# Side-chain swaps in a minibinder against Treponema YdeE

The target is YdeE from Treponema, a predicted transcriptional regulator containing an AraC-type DNA-binding domain.

Target sequence, possibly a single domain of the protein: MNYEIVEMEERTFAGVSAVTKNDSPDMQSVIGGLWQKLYSGVAQSMKNRVNRKSVGLYCDYAQDMSYTVLAGCQISSEGIAEAEKDGLTVKKIPAGRYAKFTVKGEIPKAVAESWDQIWNTPLERTFTGDYEEYQEDCATGNGTIFIYLAVK

Starting minibinder: GKKKRLFIPLDPIMMVAQMSDEEKAFKKFLKNVKKFLEEQGLSEEDIEKILKLAEEIFDKNNQ

This is the structural model for those sequences.
Amino acid sequence: MNYEIVEMEERTFAGVSAVTKNDSPDMQSVIGGLWQKLYSGVAQSMKNRVNRKSVGLYCDYAQDMSYTVLAGCQISSEGIAEAEKDGLTVKKIPAGRYAKFTVKGEIPKAVAESWDQIWNTPLERTFTGDYEEYQEDCATGNGTIFIYLAVK
Amino acid sequence: GKKKRLFIPLDPIMMVAQMSDEEKAFKKFLKNVKKFLEEQGLSEEDIEKILKLAEEIFDKNNQ
Repeated sequence: MNYEIVEMEERTFAGVSAVTKNDSPDMQSVIGGLWQKLYSGVAQSMKNRVNRKSVGLYCDYAQDMSYTVLAGCQISSEGIAEAEKDGLTVKKIPAGRYAKFTVKGEIPKAVAESWDQIWNTPLERTFTGDYEEYQEDCATGNGTIFIYLAVK
Repeated sequence: GKKKRLFIPLDPIMMVAQMSDEEKAFKKFLKNVKKFLEEQGLSEEDIEKILKLAEEIFDKNNQ
């Protein structure tokens, strides 16, 4: 799949998170529980969001193949304390080089097909933080998603 | 490797529900999602759970 190399500044994200593992039989249950936790009264309005783009984040990759998933949005650094007080998880994703993939089309199909292609794309990944950023045109279920994979 | 498994990304369906603010467009989206999940071979029970969660997210976001 085609991508461009971009330099990104450090970004701060807030949302609901869970730890999961790809070969775990409960992975889909963990992800579903993440969303139910968000809308059962744990998370409030994201008061410090810098834009209206939704973010899916993958980070804290461990040697036992576990990692953190986060569903949320980008916030300013000044908003960290309030987000934590509101019960949200805050993650900082480092400045550096990223492979940026542009996905456009019907959701979820275009996203799923793109990840299938991305898995077969050779990259020198750093595993320092990776994320999907849903652009504002995604609100109707068809739009643009940027997928950022950290690289050397 | 384990390349046979359907990759289900971090819940793009719920991401749309979080962003959506127009009911007619959202209901059309859910209809398309149902068709897609049926094509992927998910059970009716699992599909219904996914669609119900997306509706709950939309409703909360637009209260």

All structures and binding effects here are computed estimates that only experiments could confirm.

Trial 1. F36M replaced a ring in the binder's second helix that lay against the target's Pro108 and Lys109. The variant ranked far worse than the starting design, which remained the reference. It could not be placed reliably on the target, so perhaps a flexible methionine cannot match a flat ring stacked on proline.

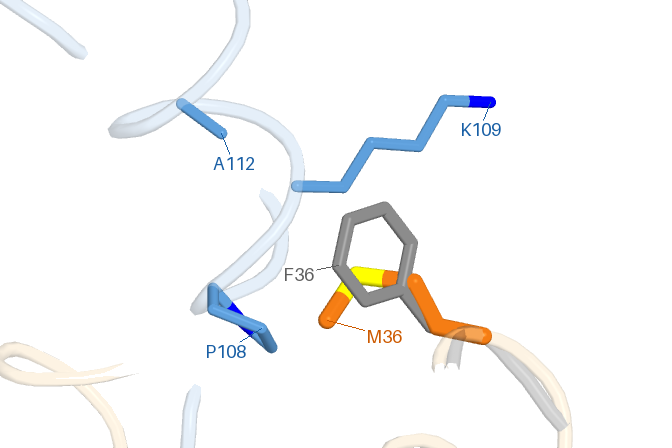
F36M overlaid on the earlier pose near the target's Pro108, Lys109 and Ala112, with the old side chain gray, the new one orange and target residues blue. Dashes in these pictures mark polar contacts in a single prediction; some don't hold up in repeat predictions, and the text doesn't count them.

Trial 2. F36L put a branched side chain in place of the same ring beside the target's Pro108 and Lys109. This swap was predicted to be very damaging and was dropped. Again no dependable binding arrangement emerged, suggesting that hydrophobicity alone is not enough here.

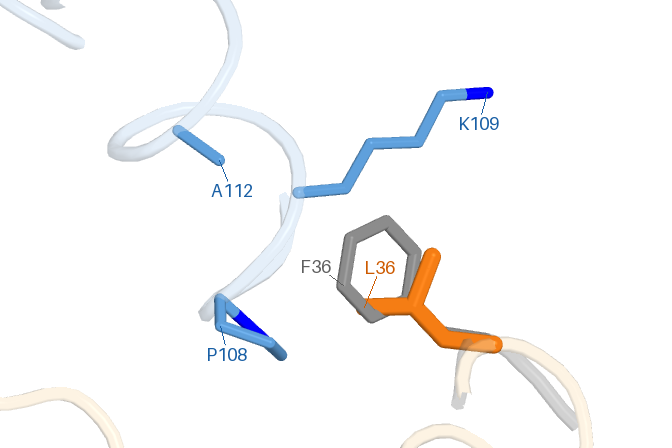
F36L overlaid on the earlier pose, with the target's Pro108, Lys109 and Ala112.

Trial 3. F29Y added a hydroxyl to another second-helix ring, which touched the target's Ile107 and Gly141. The variant was expected to be a much weaker binder and was discarded. Its position on the target was uncertain, but the hydroxyl may lack room or a hydrogen-bond partner.

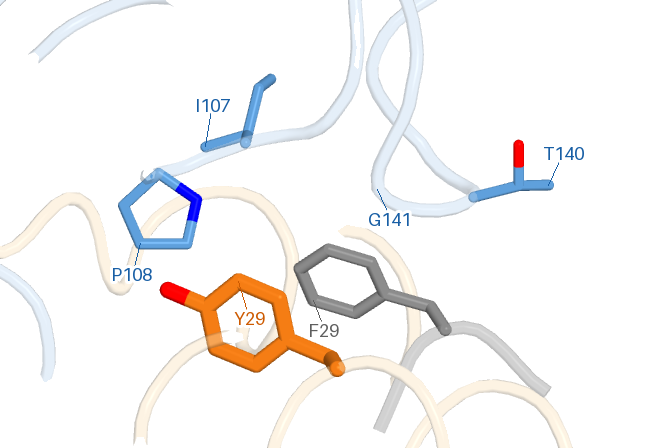
F29Y with the target's Ile107, Pro108, Thr140 and Gly141.

Trial 4. M15Y changed a first-helix methionine nestled among the target's Trp35, Ser54, Val55, Ala71 and Tyr134. It ranked worse, so the reference stood. The modelled complex was unreliable, possibly because a rigid ring is too bulky for this pocket.

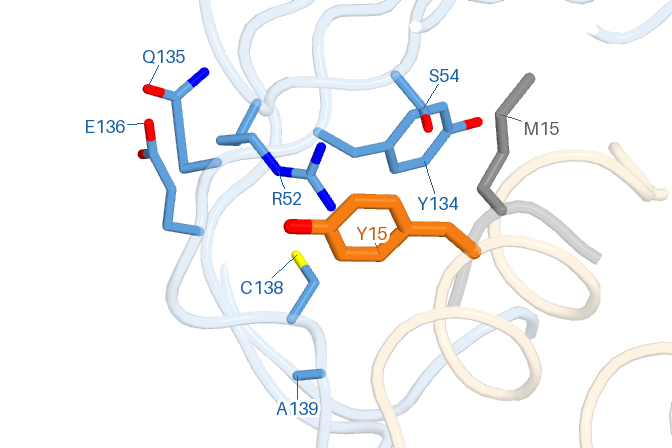
M15Y with nearby target residues, including Ser54, Tyr134 and Glu136.

Trial 5. L10Y+F36L+L53K altered all three binder helices. Leu10 had touched the target's Gly56, Tyr58 and Val69, with a backbone hydrogen bond to Tyr58; Phe36 had met the target's Pro108 and Lys109, and Leu53 its Trp35 and Gln36. The combination was expected to hurt badly and was set aside. No convincing pose was found, and since F36L alone had done similar harm, the other two swaps cannot be judged.

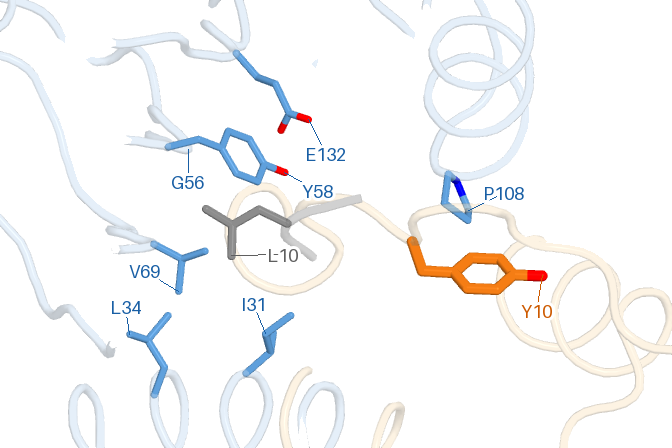
L10Y overlaid on the earlier pose, with target residues including Gly56, Tyr58 and Val69.

Trial 6. K2R+S20L+F36D changed binder Lys2, which had no lasting target contact, Ser20, which hydrogen-bonded to the backbone of the target's Ala139, and Phe36, beside the target's Pro108 and Lys109. The design ranked far worse and was not kept. Its placement was again unresolved. Trading the ring for a small, charged aspartate is a plausible cause, though this trial did not isolate it.

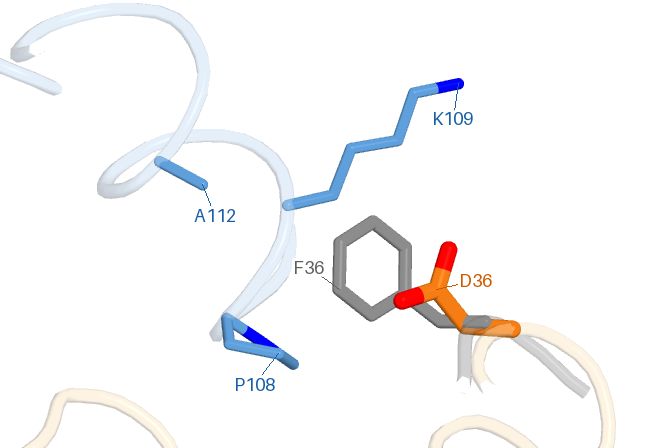
F36D overlaid on the earlier pose, with the target's Pro108, Lys109 and Ala112.

Trial 7. M15V shortened the binder side chain surrounded by the target's Trp35, Ser54, Val55, Ala71 and Tyr134. The variant was expected to be a much stronger binder and became the reference. Valine still touched Trp35, Ser54 and Tyr134 but no longer reached the other two. Elsewhere, binder Lys60 gained a hydrogen bond to the backbone of the target's Ser40, while Ser20 lost its bond to the target's Ala139, and binder Met19 and Ile57 lost some packing. Given the result with tyrosine, a compact side chain probably lets the helix settle more comfortably.

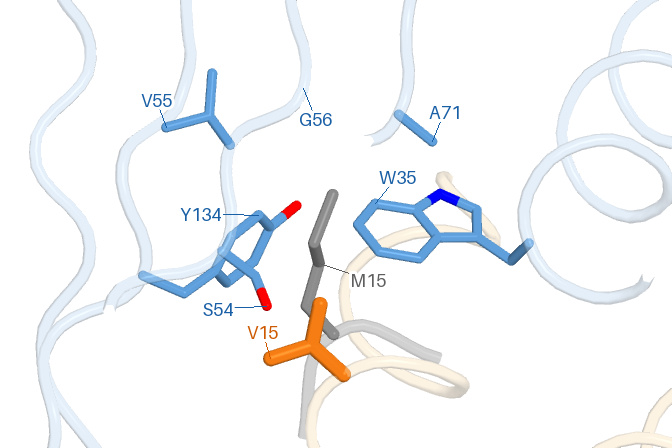
M15V with the target's Trp35, Ser54, Val55, Gly56, Ala71 and Tyr134.

Trial 8. K3G removed a side chain from the binder's N-terminal loop that had no persistent contact with the target. It was predicted to be tolerated, with no gain, and the reference stayed. Glycine made no lasting contact either. The bond from binder Lys60 to the target's Ser40 disappeared, suggesting that it mattered little.

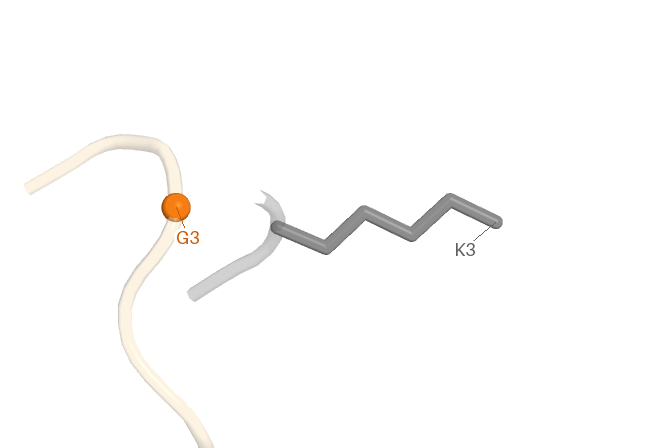
K3G, with the old binder overlaid on the new pose and no target residue close enough to draw.

Trial 9. P12A replaced a proline early in the binder's first helix that touched the target's Ile107, Val111 and Tyr134. The swap was predicted to be highly advantageous and was carried forward. Ala12 packed only against Tyr134, but also made a backbone hydrogen bond to it. Unlike proline, alanine has a backbone NH to donate, which may explain the gain. Binder Val33 also picked up the target's Pro108, while the Lys60 hydrogen bond was lost.

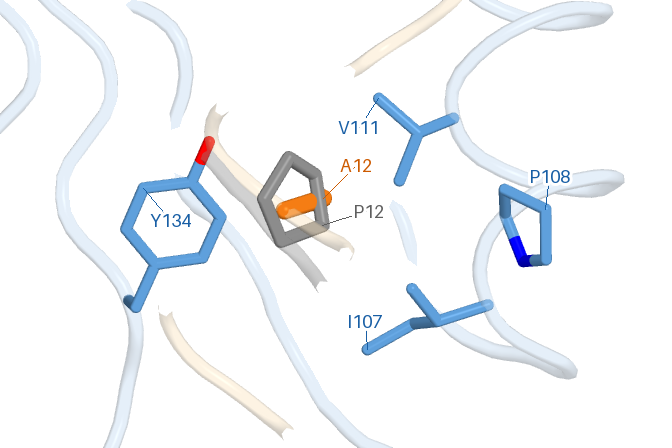
P12A with the target's Ile107, Pro108, Val111 and Tyr134.

Trial 10. L10V+D11S+L53M changed two first-helix residues and one in the third helix. In the reference, binder Leu10 now lay against the target's Gln28 and Ile31, and Leu53 against its Gly32 and Gln36. Binder Asp11 hydrogen-bonded to the target's Trp35 and Tyr58, packed against Trp35 and Tyr134, and sat near the like-charged Glu132. The trio ranked better and became the new reference. Val10 kept both contacts, Ser11 retained only the bond and packing with Trp35, and Met53 added the target's Ser29. Binder Met14 also reached the target's Gly32. Relief of charge repulsion and wider packing could both contribute, but no swap was tested alone.

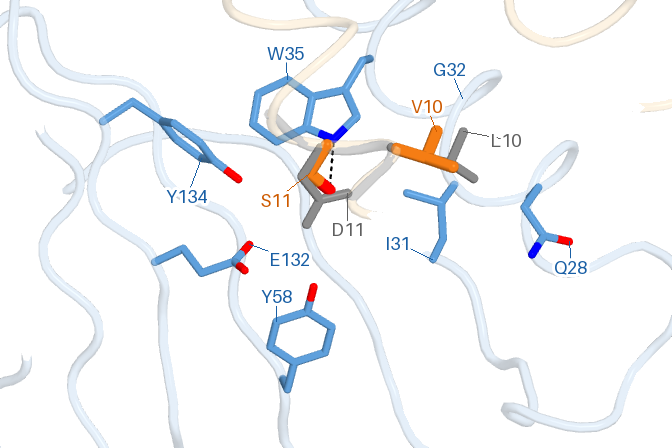
D11S and L10V with target residues including Gln28, Ile31, Trp35 and Glu132.

Trial 11. K2S changed an N-terminal binder lysine with no stable target partner. The design ranked about the same and was not adopted. Serine found no partner either, and although binder Ser20 regained its hydrogen bond to the target's Ala139, no benefit followed.

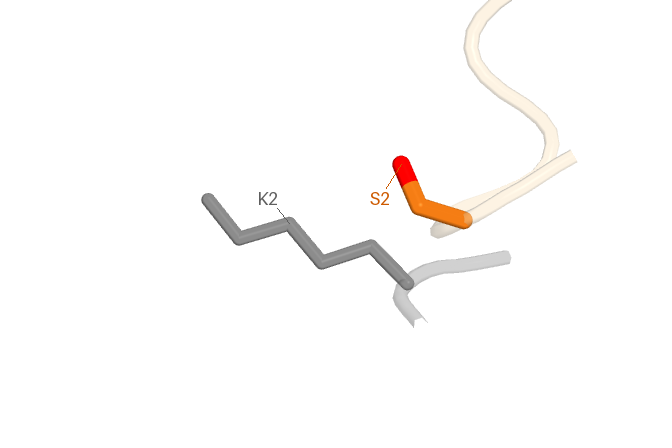
K2S, with no target residue close enough to draw.

Trial 12. Q18N trimmed one methylene from a first-helix glutamine resting on the target's Tyr39. It was expected neither to help nor to hurt, leaving the reference in place. Asparagine still reached the ring, so either amide length seems adequate.

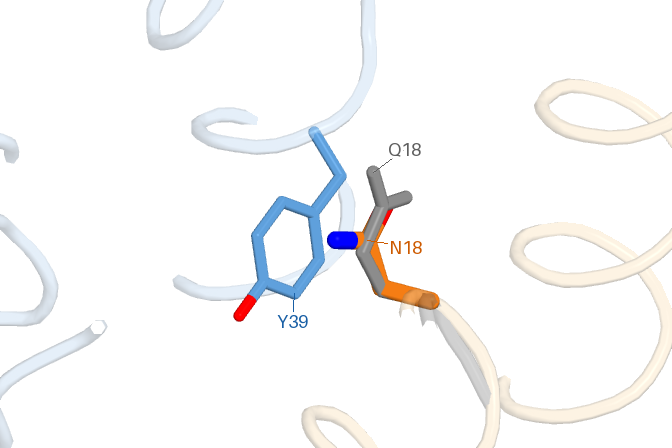
Q18N with the target's Tyr39.

Trial 13. V33T introduced a hydroxyl where the binder's second helix touched the target's Pro108. The swap was predicted to be tolerated but was not retained. Threonine preserved the contact, probably because it shares valine's branched shape.

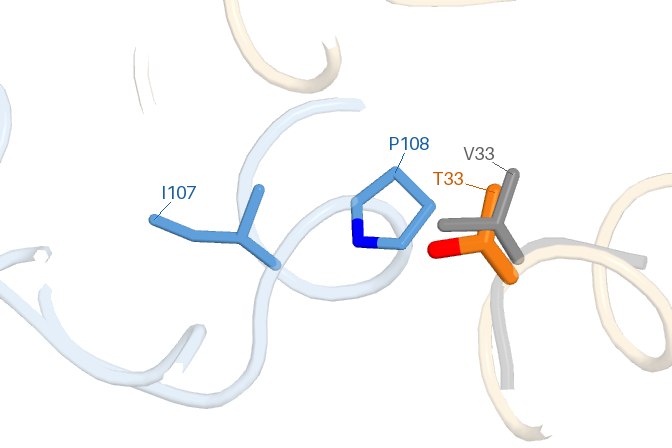
V33T with the target's Ile107 and Pro108.

Trial 14. F7Y added a hydroxyl to a binder loop residue lying against the target's Trp115 and Trp119. It ranked level with the reference, which stayed. Tyrosine kept both contacts and added a hydrogen bond to the target's Tyr58, perhaps gaining no more than it paid to shed water.

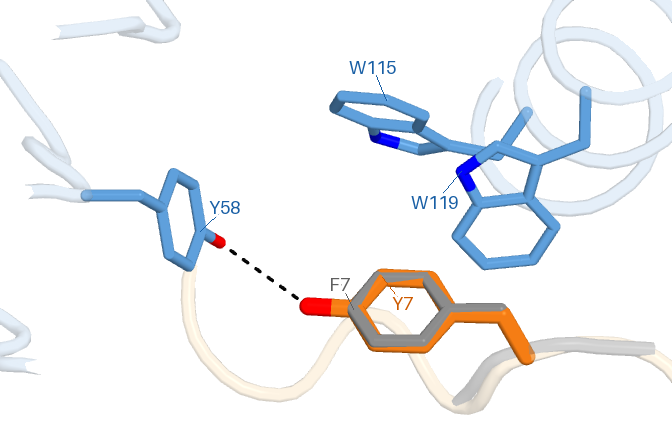
F7Y with the target's Tyr58, Trp115 and Trp119.

Trial 15. K2S+K3G+E56D combined swaps at two binder lysines lacking regular target contacts with one at third-helix Glu56, which hydrogen-bonded to the target's Gln36. Predicted binding was essentially unchanged, and none was kept. The N-terminal positions stayed unengaged and Asp56 only grazed Gln36, so that bond appears dispensable.

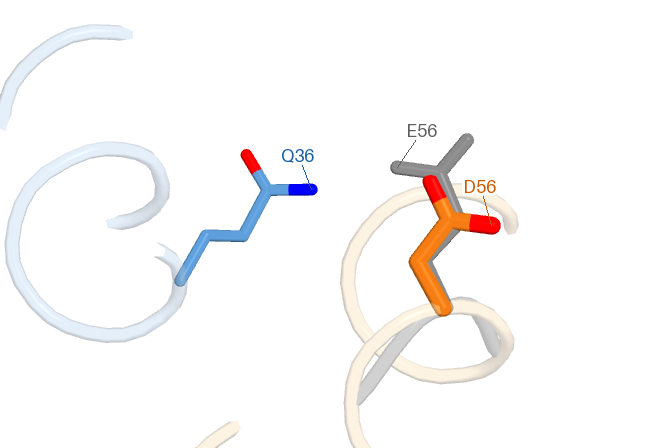
E56D with the target's Gln36.

Trial 16. G1N+K27Q+V33T changed binder Gly1 and Lys27, neither in sustained contact with the target, and Val33, beside the target's Pro108. The set was predicted to be neutral, and the reference held. Thr33 again touched Pro108, while the other two stayed out of the interface, which likely explains the lack of effect.

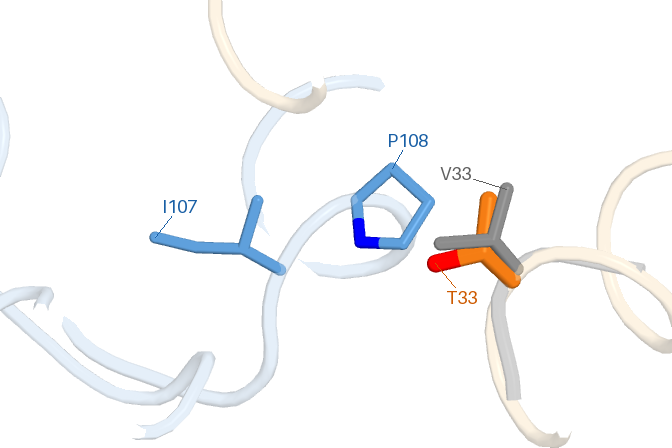
V33T with the target's Ile107 and Pro108.

Trial 17. E56D, on its own, shortened the binder side chain bonded to the target's Gln36. It ranked about the same and was not taken up. This time aspartate kept the hydrogen bond. Similar outcomes with and without that bond suggest it contributes little.

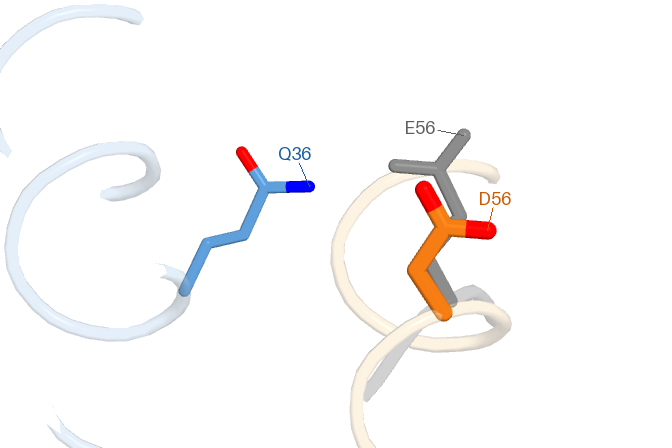
E56D with the target's Gln36.

Trial 18. F7K put a charged side chain in place of the binder ring touching the target's Trp115 and Trp119. It was predicted to be tolerated, and the reference was unchanged. Lysine lost Trp115 but still lay against Trp119, where its long hydrocarbon stem may partly substitute for the ring.

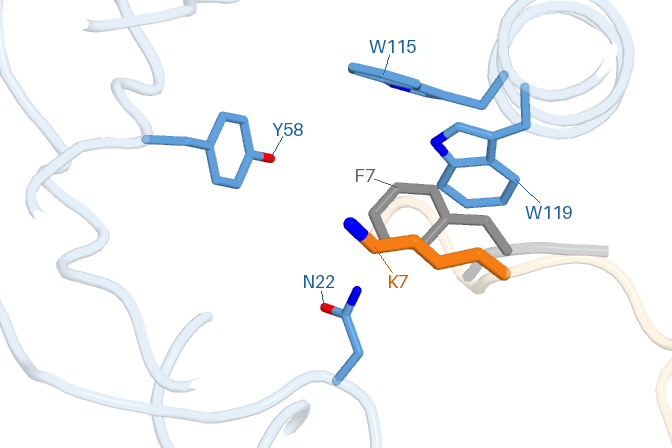
F7K with the target's Asn22, Tyr58, Trp115 and Trp119.

The best design overall came from trial 10 and carried L10V+D11S+P12A+M15V+L53M. It ranked far better than the start, with a confidently predicted interface.

Final minibinder: GKKKRLFIPVSAIMVVAQMSDEEKAFKKFLKNVKKFLEEQGLSEEDIEKILKMAEEIFDKNNQ

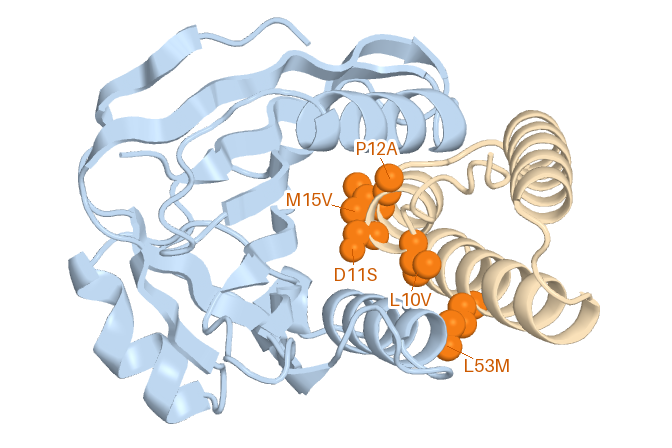
The final complex, with the target pale blue, the binder pale orange and side chains that differ from the start as orange spheres.

For this target, the predictions favor compact residues where the binder's first helix meets the target's Trp35 and Tyr134: valine at position 15, and alanine at 12, with its backbone free to hydrogen-bond. Tyrosine at 15 and proline at 12 are best avoided. Valine at 10, an uncharged serine at 11 near the target's Glu132, and methionine at 53 along the target's Ser29, Gly32 and Gln36 are favored as a group.

They also favor keeping phenylalanine at binder positions 29 and 36, against the target's Ile107, Pro108 and Lys109. Avoid tyrosine at 29 and methionine or leucine at 36, and treat aspartate at 36 as suspect. The binder's N-terminus and positions 7, 18, 27, 33 and 56 accepted the swaps tried, but offered no predicted gain in binding.